The target is the protein Dmd: MKTKKEIKEQRKELKDSATSVSLVKKGDKRIASPSRICSLCGQQLSGMNYTKGKALSKVNHFHLQYSKYIYFDICADINNCYKNLRKRGEMD

The starting binder is an antibody Fv: VH: QVQLVQSGAEVKKPGASVKVSCKASGYTRIIRIINWMRQAPGQGLEWMGWIVPLLGSPTYADKFQGRVTFTLDTSISTAYMELSRLRSDDTAVYYCARSDFYFLGLDYWGQGTLVTVSS VL: DVVMTQSPLSLPVTLGQPASISCRSSQSLVNSNGKNMLHWYLQKPGQSPQLLIYLASNRFSGVPDRFSGSGSGTDFTLKISRVEAEDVGVYYCMQAEELPFTFGQGTKLEIK

This is the structural model for those sequences.
């Protein structure tokens, strides 16, 4: 069972330790993957833009780059993480 | 004081599977990348792939694709490597090793697990 | 796959003398940030490998300063200024720029 404090600390650690942090807004078409998922809560963050056949951001999120092969995505709004974790029974 | 402790030696027949565990301790709650290597007797090191916490699927070197599975149980800080359809040339010491997210060097290694495949 | 070639493969050395090990890659190991993604390990007899040098030239924690690494791009060198008995073992270079990560064949250092 996760706490708000744990999620807040994890989020801060991931953001503070990233080589770069990019805010990706909902609707952004400049992303490479239609399969981005929040590393903390499992929220689907991107999808396919069927009219263009390209990836589209579905949720505001941070893209956290560490190195060539290592990156994470997290919801921009921490409250979305809390909501999703509660729905899944993983948070009080 | 990072430690990686692996499960004990195994003897297997050809065609069987083996599952090696790697328990991590002595560092922060965020588990770093766990890499798997093997070393045949008297031979060099071979990278088998890695599992990255918080990312989707593991990465496998092509040579092992389809025969190896990496899993992670974060609740007990333990990574697993399972190799199936064993052959005599899979006889080796199998190592887990940690790397950070940045330079990807293998900074702490498990003690190794000897897997012997003989008919 | 990136091929890593070490030389020599066998290196007998007199105690107190310098040693030098070469590692060459089949392609550049420089990443997008200008870092050489090349690491050196020592495997002492009967032990697991241990990290000596990361990013071509940085000594890992606890590694004596008689060990040094140099080189860039495709050519790298590990040097030991004065070999001691505890330096016996097999030295490996490893590239971490391209998947799959690959090791050199190893250089066995022995005291003669």
């Amino acid at each position: 069972m996760k706490t708000k404090k744990e999620i807040k600390e994890q989020r801060k650690e991931l953001k503070d330790s990233a080589t770069s942090v990019s805010l990706v807004k909902k609707g952004d078409k400049r992303i490479a993957s239609p399969s981005r998922i929040c590393s903390l809560c499992g929220q689907q963050l991107s999808g396919m833009n069927y009219t263009k056949g390209k990836a589209l951001s579905k949720v505001n999120h941070f893209h956290l780059q560490y190195s060539k092969y290592i990156y994470f995505d997290i919801c921009a709004d921490i409250n979305n993480c809390y909501k999703n974790l509660r729905k899944r029974g993983e948070m009080d | 004081q990072v430690q990686l402790v692996q499960s004990g030696a195994e003897v297997k027949k050809p065609g069987a599977s083996v599952k090696v565990s790697c328990k991590a301790s002595g560092y922060t709650r965020i588990i770093r990348i766990i890499n798997w290597m093997r070393q045949a007797p008297g031979q060099g090191l071979e990278w088998m792939g890695w599992i990255v916490p918080l990312l989707g699927s593991p990465t496998y070197a092509d040579k092992f694709q389809g025969r190896v599975t990496f899993t992670l149980d974060t609740s007990i800080s333990t990574a697993y490597m399972e190799l199936s359809r064993l052959r005599s040339d899979d006889t080796a010491v199998y190592y887990c090793a940690r790397s950070d997210f940045y330079f990807l060097g293998l900074d702490y290694w498990g003690q190794g697990t000897l897997v012997t495949v003989s008919s | 796959d990136v091929v890593m070639t070490q030389s020599p493969l066998s290196l007998p050395v007199t105690l107190g003398q310098p040693a030098s090990i070469s590692c060459r890659s089949s392609q550049s190991l420089v990443n997008s940030n200008g870092k050489n993604m090349l690491h050196w390990y020592l495997q002492k007899p009967g032990q697991s490998p241990q990290l000596l040098i990361y990013l071509a030239s940085n000594r890992f924690s606890g590694v004596p300063d008689r060990f040094s690494g140099s080189g860039s791009g495709t050519d790298f060198t590990l040097k030991i200024s004065r070999v001691e008995a505890e330096d016996v073992g097999v030295y490996y270079c490893m590239q971490a720029e391209e998947l799959p990560f690959t090791f050199g064949q190893g250089t066995k250092l022995e005291i003669k």

Binder residues are labelled HC (heavy chain) or LC (light chain) and numbered sequentially along each chain; unlabelled residues belong to Dmd. The HC covers a hydrophobic strand surface formed by Tyr66, Ile70 and Phe72, and reaches a helix carrying Glu13, Leu14 and Ser17. The LC meets Lys68 and Tyr69 in the loop between the strands. All structures and outcomes here are computed predictions, with no measured affinities behind them.

## Design 1

HC L55K/LC L99T replaces two leucines that rest on Phe72 and Tyr69, respectively. Predicted stability is about the same, so the starting design stays. HC Lys55 lies against Tyr71 and Phe72 and hydrogen-bonds to the Tyr71 backbone, while LC Thr99 keeps Tyr69 and adds a backbone hydrogen bond. The new bonds may only offset the loss of hydrophobic character.

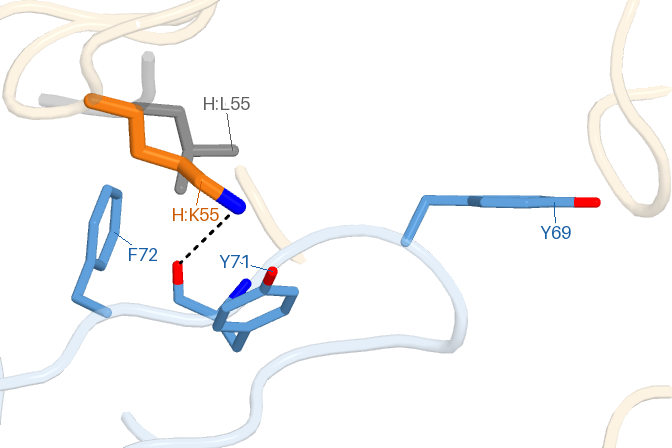
HC L55K near Tyr71 and Phe72, with the old side chain gray, the new one orange and target residues blue. Dashes in these pictures mark polar contacts in a single prediction; the text goes by what most predictions agree on, which may be fewer bonds.

## Design 2

HC V52I/LC E97D enlarges a valine touching Ile70 and Phe72 and shortens a glutamate salt-bridged to Lys68. The pair is predicted to destabilize the complex. HC Ile52 keeps only Phe72, and LC Asp97 trades the bridge for a backbone hydrogen bond. Either loss, or their combination, could be responsible.

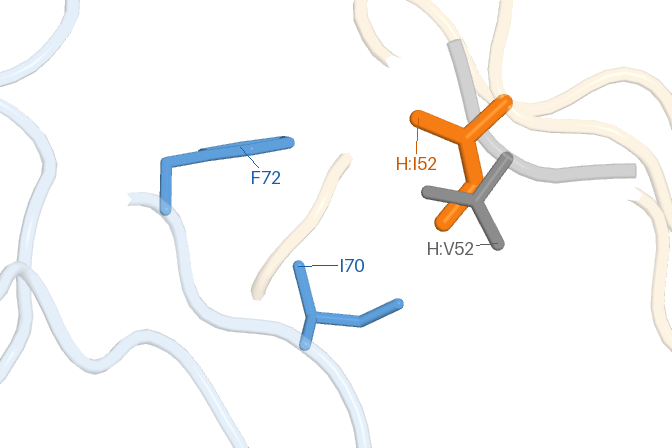
HC V52I beside Ile70 and Phe72.

## Design 3

HC F101I/LC E97T changes the same glutamate and a ring that spans Tyr66, Ile70 and Phe72, with a backbone hydrogen bond to Ser67. Predicted stability falls. HC Ile101 retains only Tyr66, and LC Thr97 makes backbone hydrogen bonds in place of the salt bridge. Isoleucine's early branch may fit the strands poorly, though neither replacement is isolated.

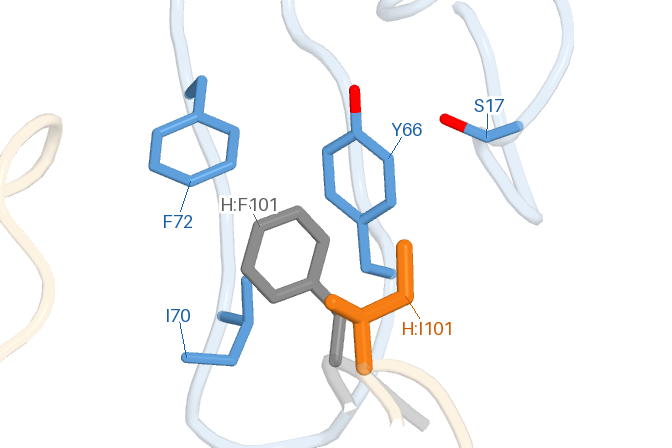
HC F101I with Tyr66, Ile70 and Phe72.

## Design 4

HC R29G/LC E97V replaces residues that form salt bridges with Glu9 and Lys68, respectively. This is predicted to destabilize the complex greatly. The binder cannot be placed reliably, so its new contacts are unknown. Losing two charge pairs while adding a flexible glycine is one possible cause.

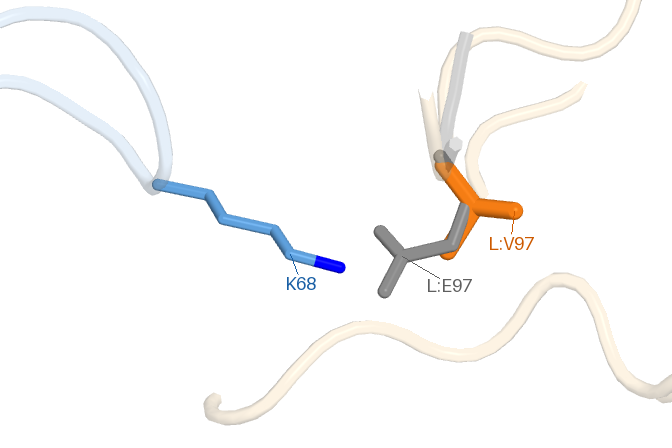
LC E97V near Lys68, with the variant laid onto the earlier design's pose.

## Design 5

HC Y102R replaces a tyrosine that leans on Tyr66 and hydrogen-bonds to the Ser17 backbone. It is predicted to stabilize the complex, giving the best design so far. HC Arg102 keeps Tyr66 but loses the bond. Elsewhere, HC Arg29 gains contact with Glu13, and LC Leu99 a backbone hydrogen bond to Tyr69. The benefit may come from these wider adjustments.

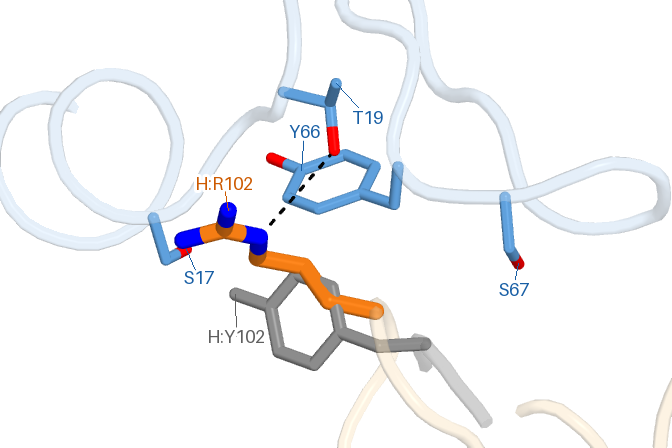
HC Y102R with Ser17 and Tyr66.

## Design 6

LC E97Y puts a ring in place of the glutamate paired with Lys68. The modelled complex is destabilized relative to the best design so far. LC Tyr97 only grazes Lys68 and Tyr69, and HC Arg29 and HC Ile30 lose helix contacts. The bulky ring seems to offer little in exchange for the charge pair.

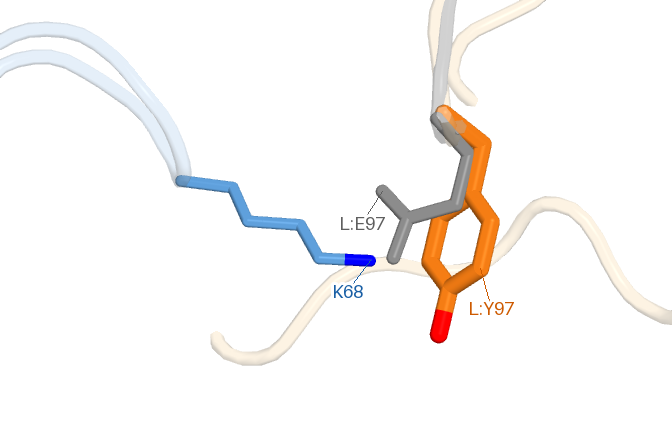
LC E97Y beside Lys68.

## Design 7

HC F101L exchanges the ring over Tyr66, Ile70 and Phe72 for leucine. Predicted stability holds level, and phenylalanine stays. Leucine preserves all three contacts and the Ser67 bond, suggesting that coverage matters more than aromaticity. The helix contacts lost in design 6 disappear here too, so they probably do not explain that result.

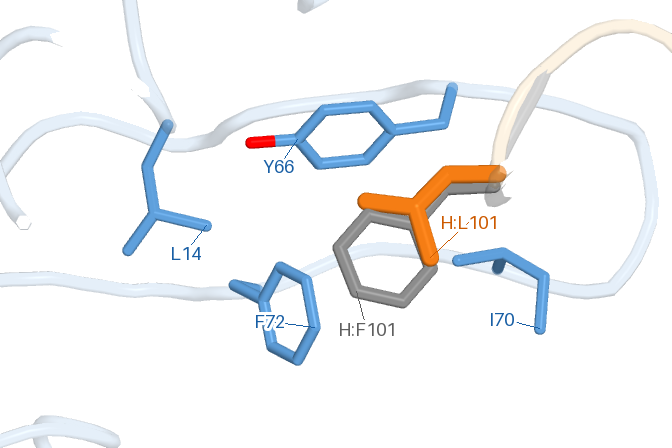
HC F101L against Tyr66, Ile70 and Phe72.

## Design 8

HC L55T/G105L alters a leucine on Phe72 and a glycine with no persistent target contact. Together they are predicted to stabilize the complex, and both carry forward. HC Thr55 still meets Phe72, HC Leu105 makes no lasting contact, and some HC contacts with Glu13 and Ile70 vanish. The contacts do not explain the gain, although replacing glycine might stiffen the loop.

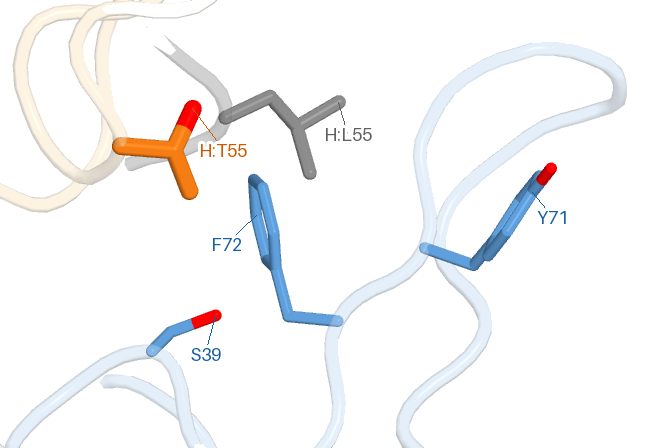
HC L55T near Ser39, Tyr71 and Phe72.

## Design 9

HC I31L moves the branch point of a side chain touching Glu13. The computed stability hardly shifts, so isoleucine remains. Leucine reaches Leu14 as well, apparently to little benefit.

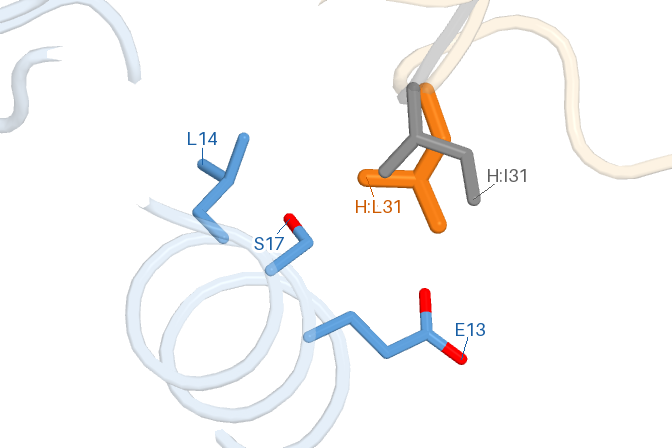
HC I31L alongside Glu13, Leu14 and Ser17.

## Design 10

LC E97D, now alone, shortens the glutamate bridging to Lys68. The prediction is essentially unchanged, and glutamate stays. Aspartate again substitutes a backbone hydrogen bond, so this salt bridge appears dispensable in the present background.

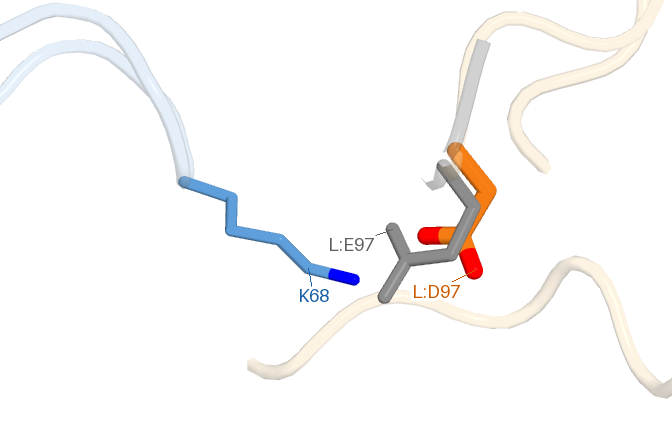
LC E97D next to Lys68.

## Design 11

HC Y27G/L54D replaces a tyrosine that brushes Glu13 and a leucine nestled against Leu14, Ser39 and Phe72. A large destabilization is predicted. HC Gly27 has no lasting contact, HC Asp54 hydrogen-bonds to Ser39 but loses Leu14, and HC Thr55 leaves Phe72. Placing charge among hydrophobic residues is probably costly, though the glycine may also contribute.

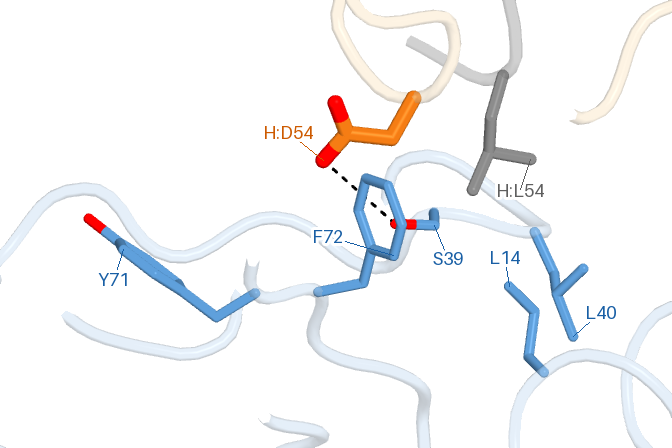
HC L54D among Leu14, Ser39 and Phe72.

## Design 12

LC E98L replaces a glutamate that salt-bridges to Lys68 and hydrogen-bonds to Tyr69. The complex is predicted to be about as stable, and the replacement is not kept. Leucine only skims both residues. Perhaps competition from water makes the original polar bonds worth little.

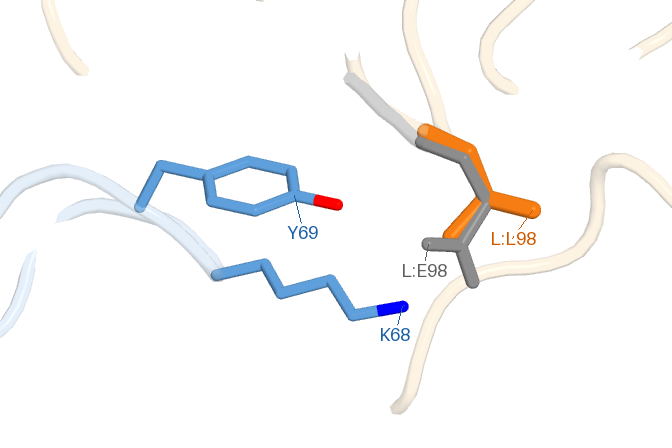
LC E98L by Lys68 and Tyr69.

## Design 13

HC F101Y adds a hydroxyl to the ring covering Tyr66, Ile70 and Phe72. With no clear change in predicted stability, phenylalanine stays. Tyrosine keeps the same packing and Ser67 bond, so the hydroxyl seems merely tolerated.

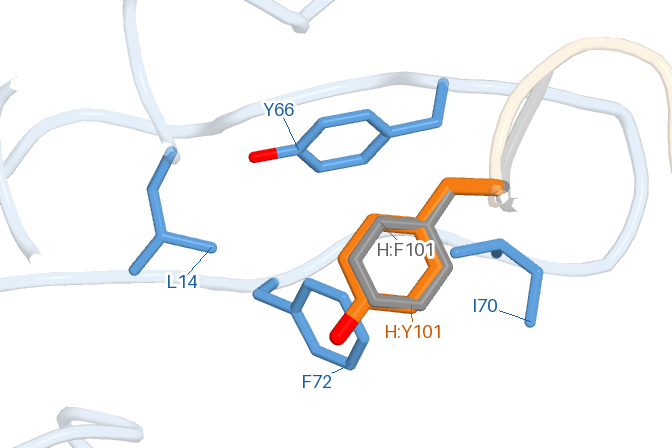
HC F101Y with Tyr66, Ile70 and Phe72.

## Design 14

HC V52Y/LC L99W puts large rings at positions touching Phe72 and Tyr69, respectively. The pair is predicted to destabilize the complex severely. Both positions keep their partners, so the contacts do not explain the drop. Crowding by one or both rings is plausible.

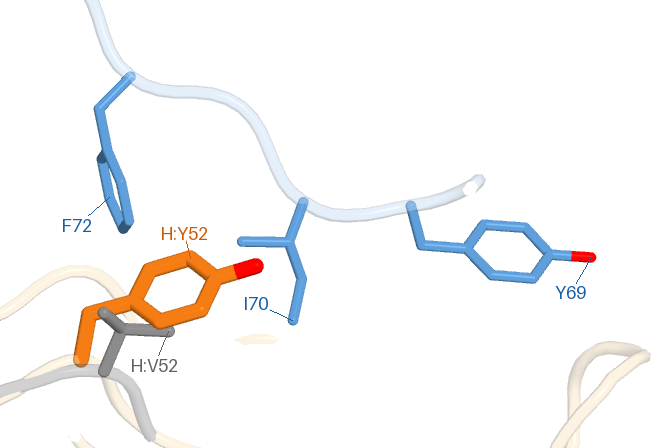
HC V52Y near Tyr69, Ile70 and Phe72.

## Design 15

LC E98Y swaps the glutamate bonded to Lys68 and Tyr69 for tyrosine. The predicted effect is neutral, and glutamate remains. Like leucine, tyrosine makes only glancing contact, again suggesting that this side chain contributes little.

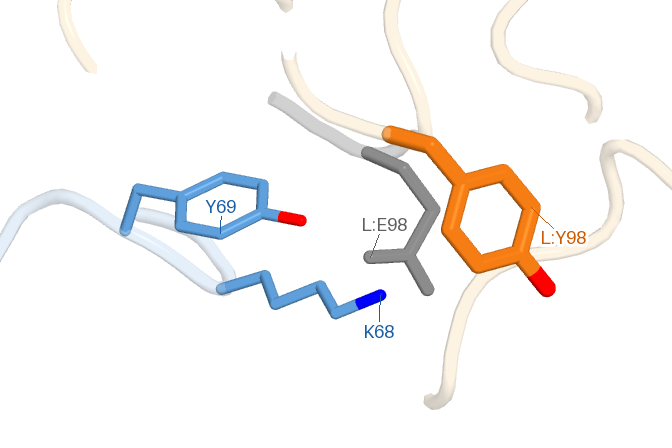
LC E98Y by Lys68 and Tyr69.

## Design 16

HC V52I/L105Y enlarges the valine on Phe72 and a leucine with no regular target partner. Modelled stability roughly matches the best design so far, and neither replacement is kept. HC Ile52 still touches Phe72 and HC Tyr105 finds no partner, consistent with a largely unaltered interface.

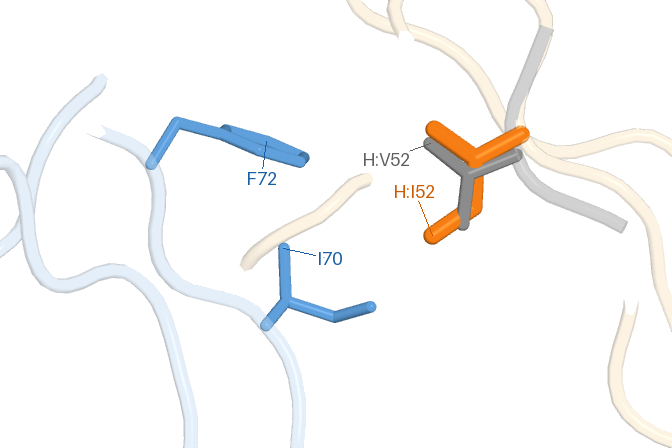
HC V52I with Ile70 and Phe72.

## Design 17

HC F101R/LC L99V replaces the ring across the strands and the leucine on Tyr69. Predicted stability barely moves, so neither carries forward. Both positions retain their contacts, arginine probably using its long hydrocarbon stem. HC Arg101 and HC Arg32 form salt bridges with Glu13, and HC Arg29 with Glu9, while LC Glu97 loses its bridge to Lys68. Extra charge pairs seem to bring no net gain.

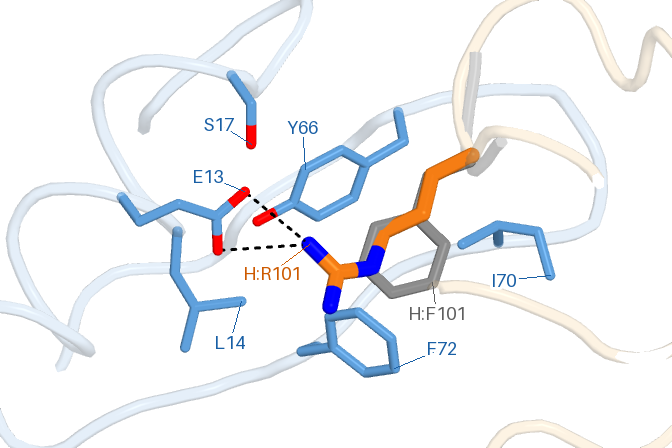
HC F101R with Glu13, Tyr66, Ile70 and Phe72.

## Design 18

HC R29F/V52I changes an arginine that now lacks a steady target contact and the valine on Phe72. The combination is predicted to stabilize the complex and is kept. HC Phe29 has no consistent partner and HC Ile52 stays on Phe72, leaving the gain unexplained by contacts. HC V52I never appears alone, so neither replacement can take the credit.

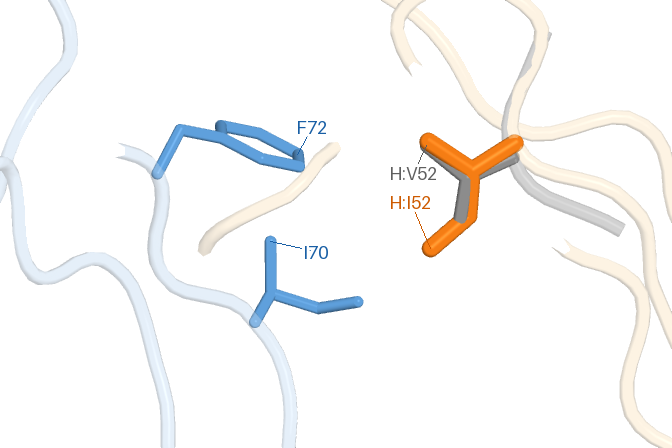
HC V52I next to Ile70 and Phe72.

## What Dmd wants from a binder

Design 18 is the best overall. It carries HC R29F/V52I/L55T/Y102R/G105L, has a confidently modelled interface, and is predicted to form a far more stable complex than the start.

Its sequence is: VH: QVQLVQSGAEVKKPGASVKVSCKASGYTFIIRIINWMRQAPGQGLEWMGWIIPLTGSPTYADKFQGRVTFTLDTSISTAYMELSRLRSDDTAVYYCARSDFRFLLLDYWGQGTLVTVSS VL: DVVMTQSPLSLPVTLGQPASISCRSSQSLVNSNGKNMLHWYLQKPGQSPQLLIYLASNRFSGVPDRFSGSGSGTDFTLKISRVEAEDVGVYYCMQAEELPFTFGQGTKLEIK

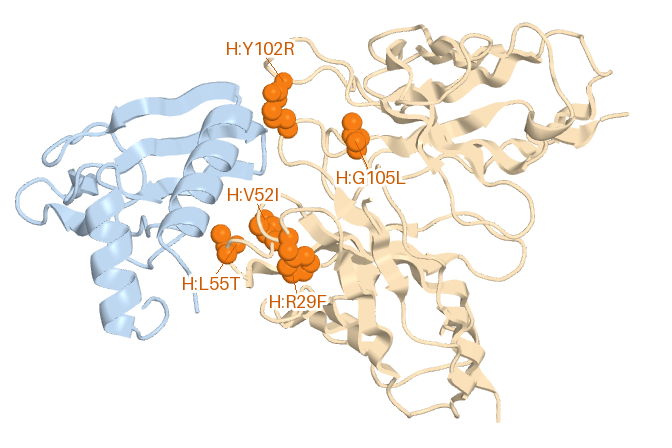
The final complex, with Dmd pale blue, the binder pale orange and side chains that differ from the start as orange spheres.

The predictions favor hydrophobic coverage of Tyr66, Ile70 and Phe72. HC position 101 spans all three as phenylalanine, leucine, tyrosine or arginine, so reach appears to matter more than a ring. HC Ile33 and HC Trp50, never varied, cover Ile70. Around Phe72, the favored set is a medium aliphatic residue at HC 52, leucine at HC 54 and threonine at HC 55, the last introduced together with HC Leu105. Beside Tyr66, arginine is preferred to tyrosine at HC 102, the only gain traced to a single replacement.

At the Lys68–Tyr69 loop, the predictions favor either acidic residue at LC 97 and a modest side chain at LC 99, while LC 98 is permissive. They disfavor tyrosine at LC 97. On evidence from paired replacements only, they also argue against aspartate at HC 54, isoleucine at HC 101, glycine at HC 27 or HC 29, and large rings at HC 52 and LC 99.